Scientist: How does an antibody grip a site that mixes greasy side chains with charged ones and exposed loop backbone? Nonpolar surface favors burial, but polar groups need partners if they give up their water. The target is a putative antitoxin component of the TIGR02293 family from Pseudomonadaceae, and the binder is an Fv.

Target sequence: MASAVIKRFTPSRRTDDSLWDEIGLPSRGEALYRVVRDGLRYSTFCQIAELAGTDSKLLAEILDISPTTAHRRAKAGRFSPHESDRIIRFAQALAAAVKLFEGDRVQARSWMQAPVKGLGNKPPVDMLATSVEAEAVLDLIGRLEHGIVA

Starting Fv: VH: QVQLQESGPGLVKPSETLSLTCTVSGYSIDKWFYWGWIRQPPGKGLEWIGSIHVRGLTSYNPSLKTRVTISVDTSKNQFSLKLSSVTAADTAVYYCARISITFSETEPSLYFYLDIWGQGTMVTVSS VL: QSALTQPPSASGSPGQSVTISCTGTSSDVGRYGPFSWYQQHPGKAPKLMIYEVSKRPSGVPDRFSGSKSGNTASLTVSGLQAEDEADYYCSSPARYRPLVFGGGTKLTVL

This is the structural model for those sequences.
Amino acid sequence: MASAVIKRFTPSRRTDDSLWDEIGLPSRGEALYRVVRDGLRYSTFCQIAELAGTDSKLLAEILDISPTTAHRRAKAGRFSPHESDRIIRFAQALAAAVKLFEGDRVQARSWMQAPVKGLGNKPPVDMLATSVEAEAVLDLIGRLEHGIVA
Amino acid sequence: QVQLQESGPGLVKPSETLSLTCTVSGYSIDKWFYWGWIRQPPGKGLEWIGSIHVRGLTSYNPSLKTRVTISVDTSKNQFSLKLSSVTAADTAVYYCARISITFSETEPSLYFYLDIWGQGTMVTVSS
Amino acid sequence: QSALTQPPSASGSPGQSVTISCTGTSSDVGRYGPFSWYQQHPGKAPKLMIYEVSKRPSGVPDRFSGSKSGNTASLTVSGLQAEDEADYYCSSPARYRPLVFGGGTKLTVL
């Protein structure tokens, strides 16, 4: 069994927070849920889209945010708390995938778009519009990190 | 059934931009697959240039990243390659391809493979 | 040169078996491993022969088989035929590169 296997990563505090530092957001805790309650800045959403290798229009589509709503939020400068929760769930999934691939954003983005058996052969990116689906993605990443296979 | 065909100028002057288009037939490009460009200098091996997800997410070979742009036009069922500032080192046969990416959970690994290739088009960089 | 190392040539007589190796030369490639093989006849586009280490696409004869041990993948061609004379490339994802190719092996049928 001498293949490349993604079973366990050496813990790194800097790796866990590097994406969050780049977008200027806390990675967890009370500070993060306050950001969601206040409404995420449109500029931060654009930064998250860039980190995911896409643009704001495509990310809005992935998150089931209509073009009309996205236009209004760009003008207003902030999303609603409900929309912000979805955007943060996406960022959490992306950060978890990057951690799974030991900081390799290229492999993480590729995985996010690959059909995954443990998700019913759906790509993770198609499962991020609702909190229930996003939790399934995050749970799977956690299982993969600890060697538990679905 | 699915066919890919490269098109574009066969001769490009140094310092200019190489521009190629891949036309997909027998399949709608906006389905859930990646599309990519590969090149092969005469008598040499294969080199991955980059890929694009139909929704616009791109990934580029780091050695070419500053000079390459890949784009998709779903209305024409096409995707394209632009390579700027070319030199004689960019002389090669250029292939477009359909790319599959799958993930095996049994042995957690990412699999990346090119299941359909175009015929290839020779591009020569010469004055 | 390449992160995936293949012998530059291999040969066999008709009816025999030949094995072409493909070895990742760094831990970054070894984690993802060599996983697919392409056949290229002169002047033609490459054709996928093996994916996911050992799977064959529809239309590829079962005399082509793939295997892996550690960071070394192997393509075995049994019952060697004249039309098997071609260049063979392995490929794999690697760290920061979703796709790398080996340098290629020219298979000669004697």

Colleague: All structures and binding outcomes here are computed, with nothing measured experimentally. HC and LC denote the antibody's heavy and light chains, each numbered sequentially. Every variant is compared with the parent, the best design up to that point.

Scientist: What happens with HC Y34->W in CDR-H1 and HC L57->P in CDR-H2?

Colleague: Predicted affinity falls. In the parent, HC Y34 rests on target Q113, and HC L57 on target T54, L58 and Q113. The variant has no reliable pose. The larger indole might crowd the interface, or proline might distort the loop, but the two effects cannot be separated.

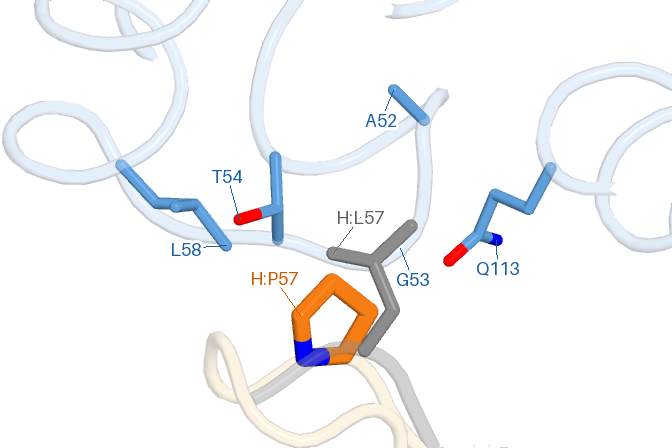
HC L57->P, laid onto the parent's pose near target T54, L58 and Q113, with the old side chain gray, the new one orange and target residues blue. Only one of the repeated predictions is pictured each time, with dashes for its possible hydrogen bonds; the text goes by what most predictions agree on, which may be fewer bonds.

Scientist: And LC A94->V, in CDR-L3?

Colleague: This is a better predicted binder, and it becomes the parent. Alanine and valine both hydrogen-bond to target Q107 through their backbone, while HC L57 gains packing against target I62. The branched side chain may steady the loop, though the contacts offer no direct explanation.

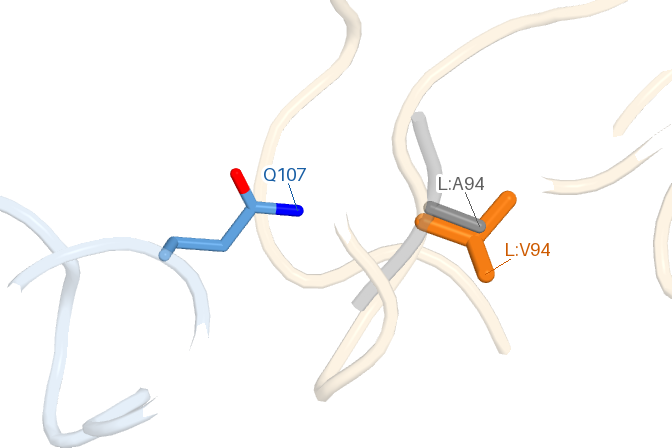
LC A94->V beside target Q107.

Scientist: What does HC E105->D do in CDR-H3?

Colleague: It lowers predicted affinity. The glutamate hydrogen-bonds to the backbone of target G118 and lies against L144, whereas aspartate only packs against target K117. HC F103 gains a backbone hydrogen bond with target P115, and HC F33 loses contact with that proline. Since the charge is unchanged, the shorter reach is the likely problem.

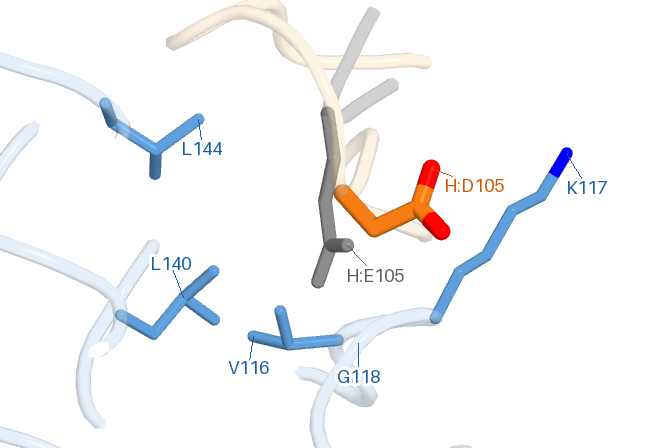
HC E105->D with target K117, G118 and L144.

Scientist: How about HC Y34->F together with HC L110->Y in CDR-H3?

Colleague: The pair makes a poorer predicted binder. HC F34 keeps target Q113 and adds A114. At HC 110, leucine packs against target F101, Q107 and W111, but tyrosine reaches only Q107 and S110. HC F103 and E105 also let go of target L144. Losing that hydrophobic packing could explain the result, although neither substitution is isolated.

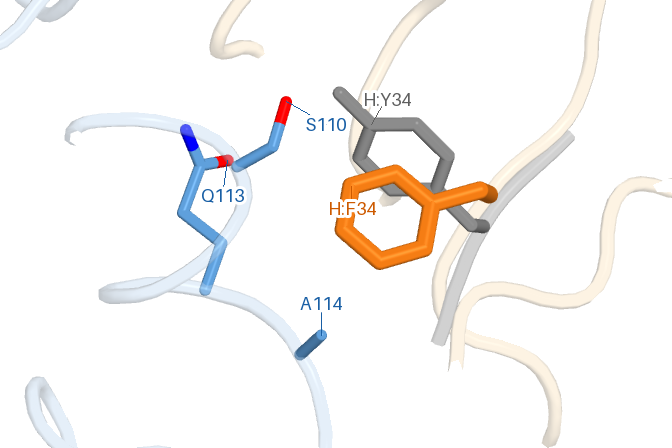
HC Y34->F near target S110, Q113 and A114.

Scientist: What comes of HC T102->M, also in CDR-H3?

Colleague: Predicted affinity falls sharply. The threonine only grazes target P115, yet with methionine the complex cannot be placed with confidence. Perhaps the short, branched residue helps shape the loop, or the longer one lacks room.

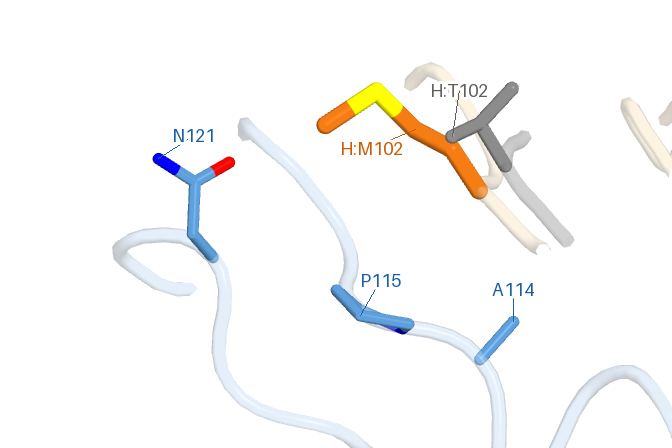
HC T102->M near target A114, P115 and N121.

Scientist: And LC P93->V in CDR-L3?

Colleague: That is a poorer predicted binder. Proline brushes target Q107, while valine makes no lasting contact. CDR-H3 contacts change too: HC I101 leaves target A114, HC E105 trades L144 for K117, and HC P108 picks up target L100 and F101. The proline ring restricts the backbone, so it may help position the neighboring loops.

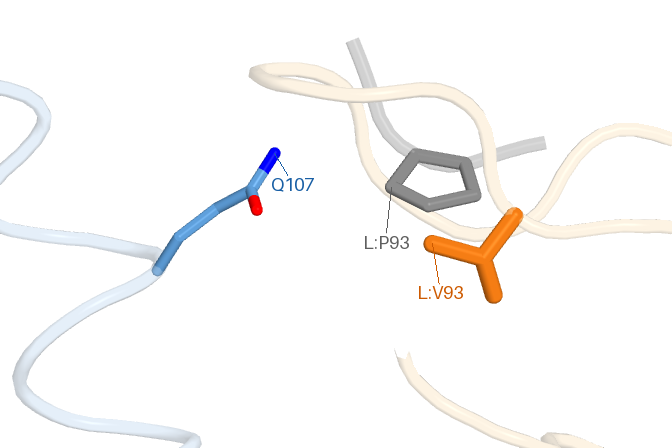
LC P93->V beside target Q107.

Scientist: What about HC L57->P paired with HC I101->M in CDR-H3?

Colleague: There is a large fall in predicted affinity. The parent's HC L57 lies against target T54, I62, Q113 and V125, and its I101 against target A114. No dependable pose emerges for the variant. Both variants with proline at HC 57 lose ground, but each carries another substitution, so proline is only a suspect.

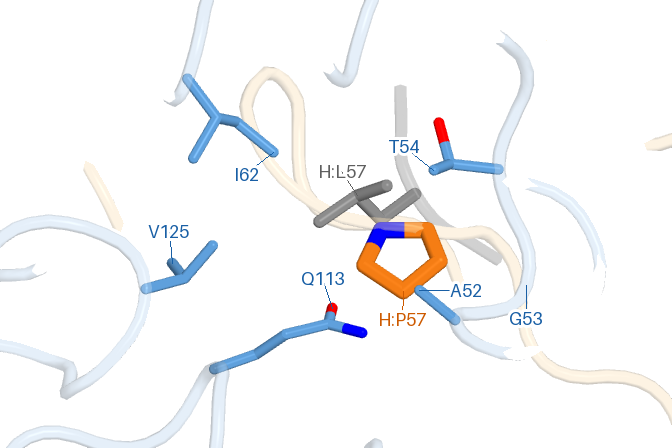
HC L57->P, laid onto the parent's pose near target T54, I62, Q113 and V125.

Scientist: How does HC I101->Y fare alone?

Colleague: It is a much poorer predicted binder. Isoleucine offers a compact nonpolar surface to the methyl group of target A114, and with tyrosine the binding arrangement is uncertain. A rigid ring with a polar tip plausibly fits that space badly.

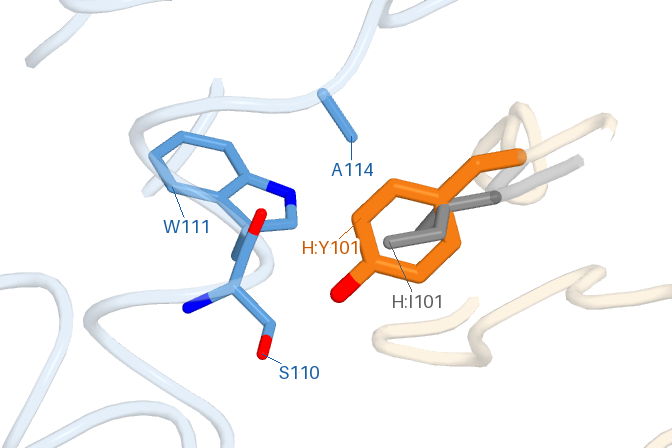
HC I101->Y near target S110, W111 and A114.

Scientist: Suppose HC L57->Y is combined with HC E105->H?

Colleague: Predicted affinity falls steeply. The substitutions replace the leucine against target T54, I62, Q113 and V125, and the glutamate that hydrogen-bonds to the target G118 backbone. Without a trustworthy pose, the new contacts are unknown. Either extra bulk at HC 57 or loss of the flexible carboxylate at HC 105 could be responsible.

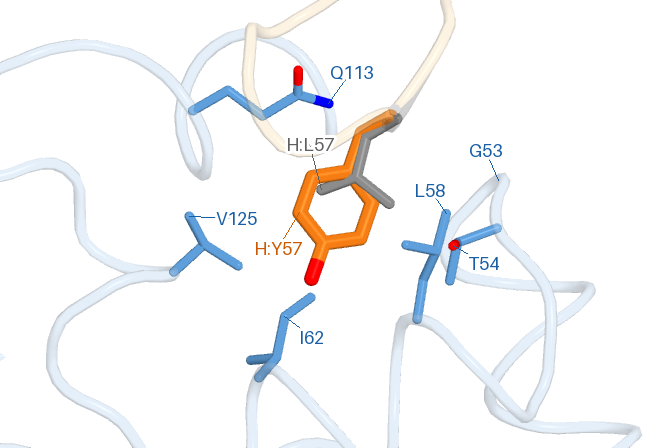
HC L57->Y, laid onto the parent's pose near target T54, I62, Q113 and V125.

Scientist: What is the result of HC L110->F?

Colleague: A far poorer predicted binder. Leucine nestles against target F101, Q107 and W111, while phenylalanine yields no convincing pose. The earlier variant with tyrosine here also loses ground, which suggests that this aromatic patch suits a flexible aliphatic side chain better than another ring.

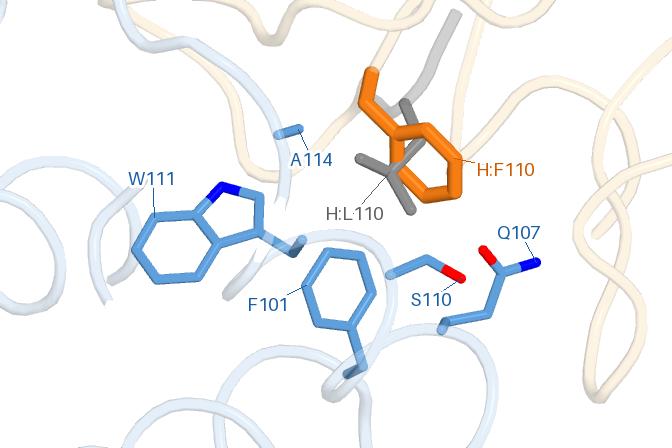
HC L110->F among target F101, Q107 and W111.

Scientist: And LC P93->L?

Colleague: Predicted affinity falls. Leucine skims target Q107 just as proline does, and HC L57 loses target I62. The local contact explains little, but the results with both valine and leucine fit a role for proline in holding the loop's shape.

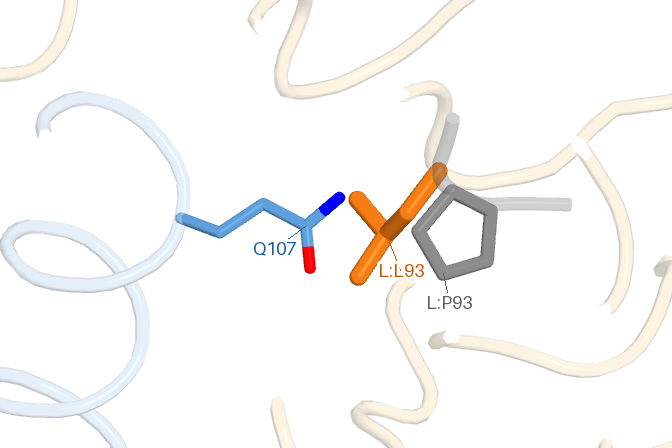
LC P93->L beside target Q107.

Scientist: What about HC Y34->F with HC S59->E in CDR-H2?

Colleague: Predicted affinity rises substantially, and this variant becomes the parent. HC F34 keeps target Q113 and adds S110. Where serine only brushes target S110, HC E59 packs against V106 and forms a salt bridge with R109. Glutamate suits such a spot, with methylenes for the valine and a carboxylate for the arginine.

Elsewhere, HC K31 gains a salt bridge with target D126, HC W32 takes over target P115 and P123 from HC F33, and HC L57 leaves target T54. The new charge pairs are an appealing explanation, but neither substitution appears alone, so the credit stays with the pair.

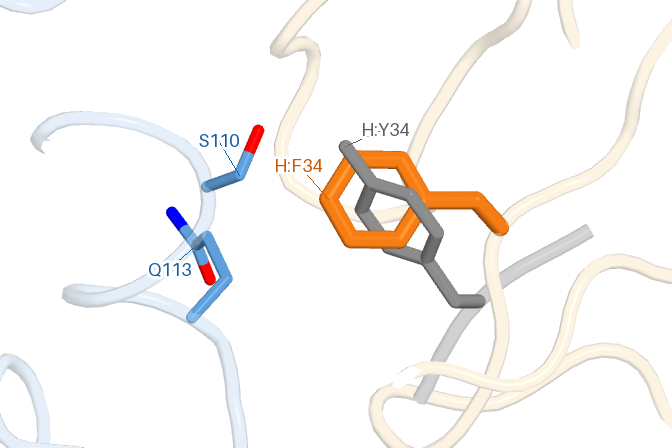
HC Y34->F beside target S110 and Q113.

Scientist: How do HC S109->F and HC L110->I do together in CDR-H3?

Colleague: They give a much poorer predicted binder. Neither residue at HC 109 holds a stable target contact. Isoleucine at HC 110 keeps target F101 and Q107 but loses S110 and W111. The antibody also moves: the HC K31 salt bridge breaks, HC F33 replaces W32 on the target prolines, and HC F34 meets target A114. Isoleucine's branch near the backbone may spoil the fit, though the added phenylalanine could also disturb the loop.

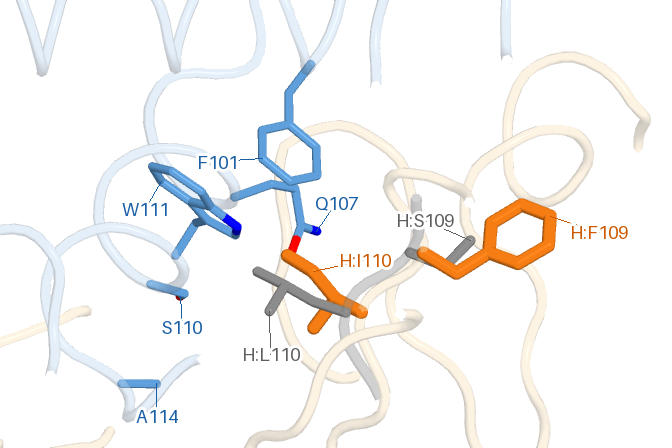
HC L110->I and HC S109->F near target F101, Q107, S110 and W111.

Scientist: What does LC P98->L do in CDR-L3?

Colleague: It brings a large fall in predicted affinity. Proline sits against target V106, and leucine, despite its size, makes no persistent contact. The pose shifts, again costing HC K31 its salt bridge and HC W32 its packing. The ring probably supplies both a nonpolar surface and the backbone shape that presents it.

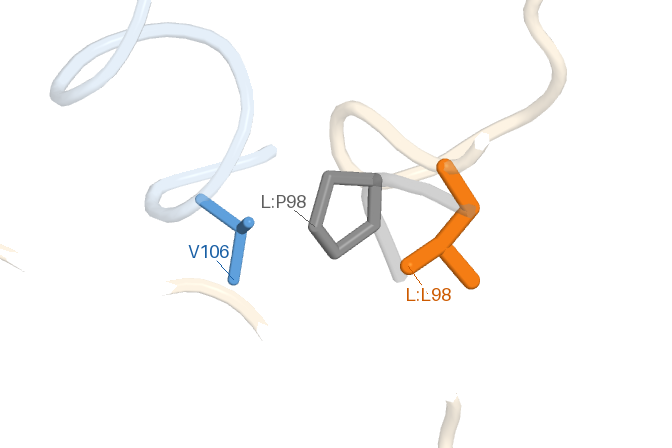
LC P98->L beside target V106.

Scientist: And HC L57->A with LC G33->D in CDR-L1?

Colleague: This variant is a far poorer predicted binder. HC L57 now packs against target G53 and R109, whereas alanine only skims G53, T54, L58 and Q113. Neither residue at LC 33 engages the target steadily. The pose moves, with the same losses at HC K31 and W32. Reduced packing or the replacement of a flexible glycine by a charged residue could each contribute.

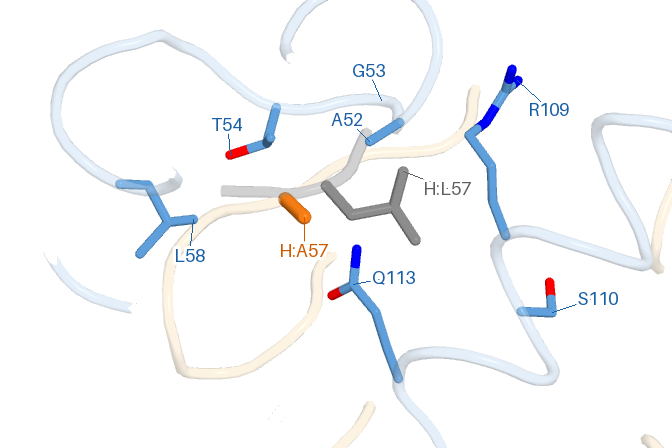
HC L57->A near target G53, T54, L58, R109 and Q113.

Scientist: Which design comes out best overall?

Colleague: The one carrying LC A94->V, HC Y34->F and HC S59->E. It is a far better predicted binder than the start, though confidence in its modelled interface is only moderate.

Final Fv: VH: QVQLQESGPGLVKPSETLSLTCTVSGYSIDKWFFWGWIRQPPGKGLEWIGSIHVRGLTEYNPSLKTRVTISVDTSKNQFSLKLSSVTAADTAVYYCARISITFSETEPSLYFYLDIWGQGTMVTVSS VL: QSALTQPPSASGSPGQSVTISCTGTSSDVGRYGPFSWYQQHPGKAPKLMIYEVSKRPSGVPDRFSGSKSGNTASLTVSGLQAEDEADYYCSSPVRYRPLVFGGGTKLTVL

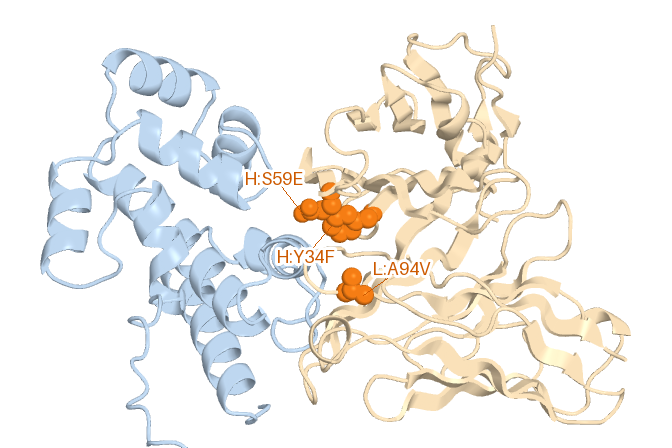
The final complex, with the target pale blue, the binder pale orange and side chains that differ from the start as orange spheres.

Scientist: So what does this target want from a binder?

Colleague: The predictions favor closely fitted nonpolar side chains in CDR-H3: leucine at HC 110 against target F101 and W111, isoleucine at HC 101 against A114, and phenylalanine at HC 103 against W111, V116 and L144. In the best design, HC W32 covers target P115 and P123, HC F34 meets S110 and Q113, and HC L57 lies against G53 and R109.

Around that packing, they favor charged side chains long enough to reach their partners: HC E59 to target R109, HC K31 and R55 to D126, and HC E105 to the backbone of K117 and G118. In CDR-L3, they favor valine at LC 94 and prolines at LC 93 and 98, with LC R95 and Y96 hydrogen-bonding to target E102 and D104.

They argue against aromatic rings at HC 101 or 110, a shorter acid at HC 105, methionine at HC 102 and replacing those prolines. Changes at HC 57 also warrant caution, although they only ever appear alongside another substitution.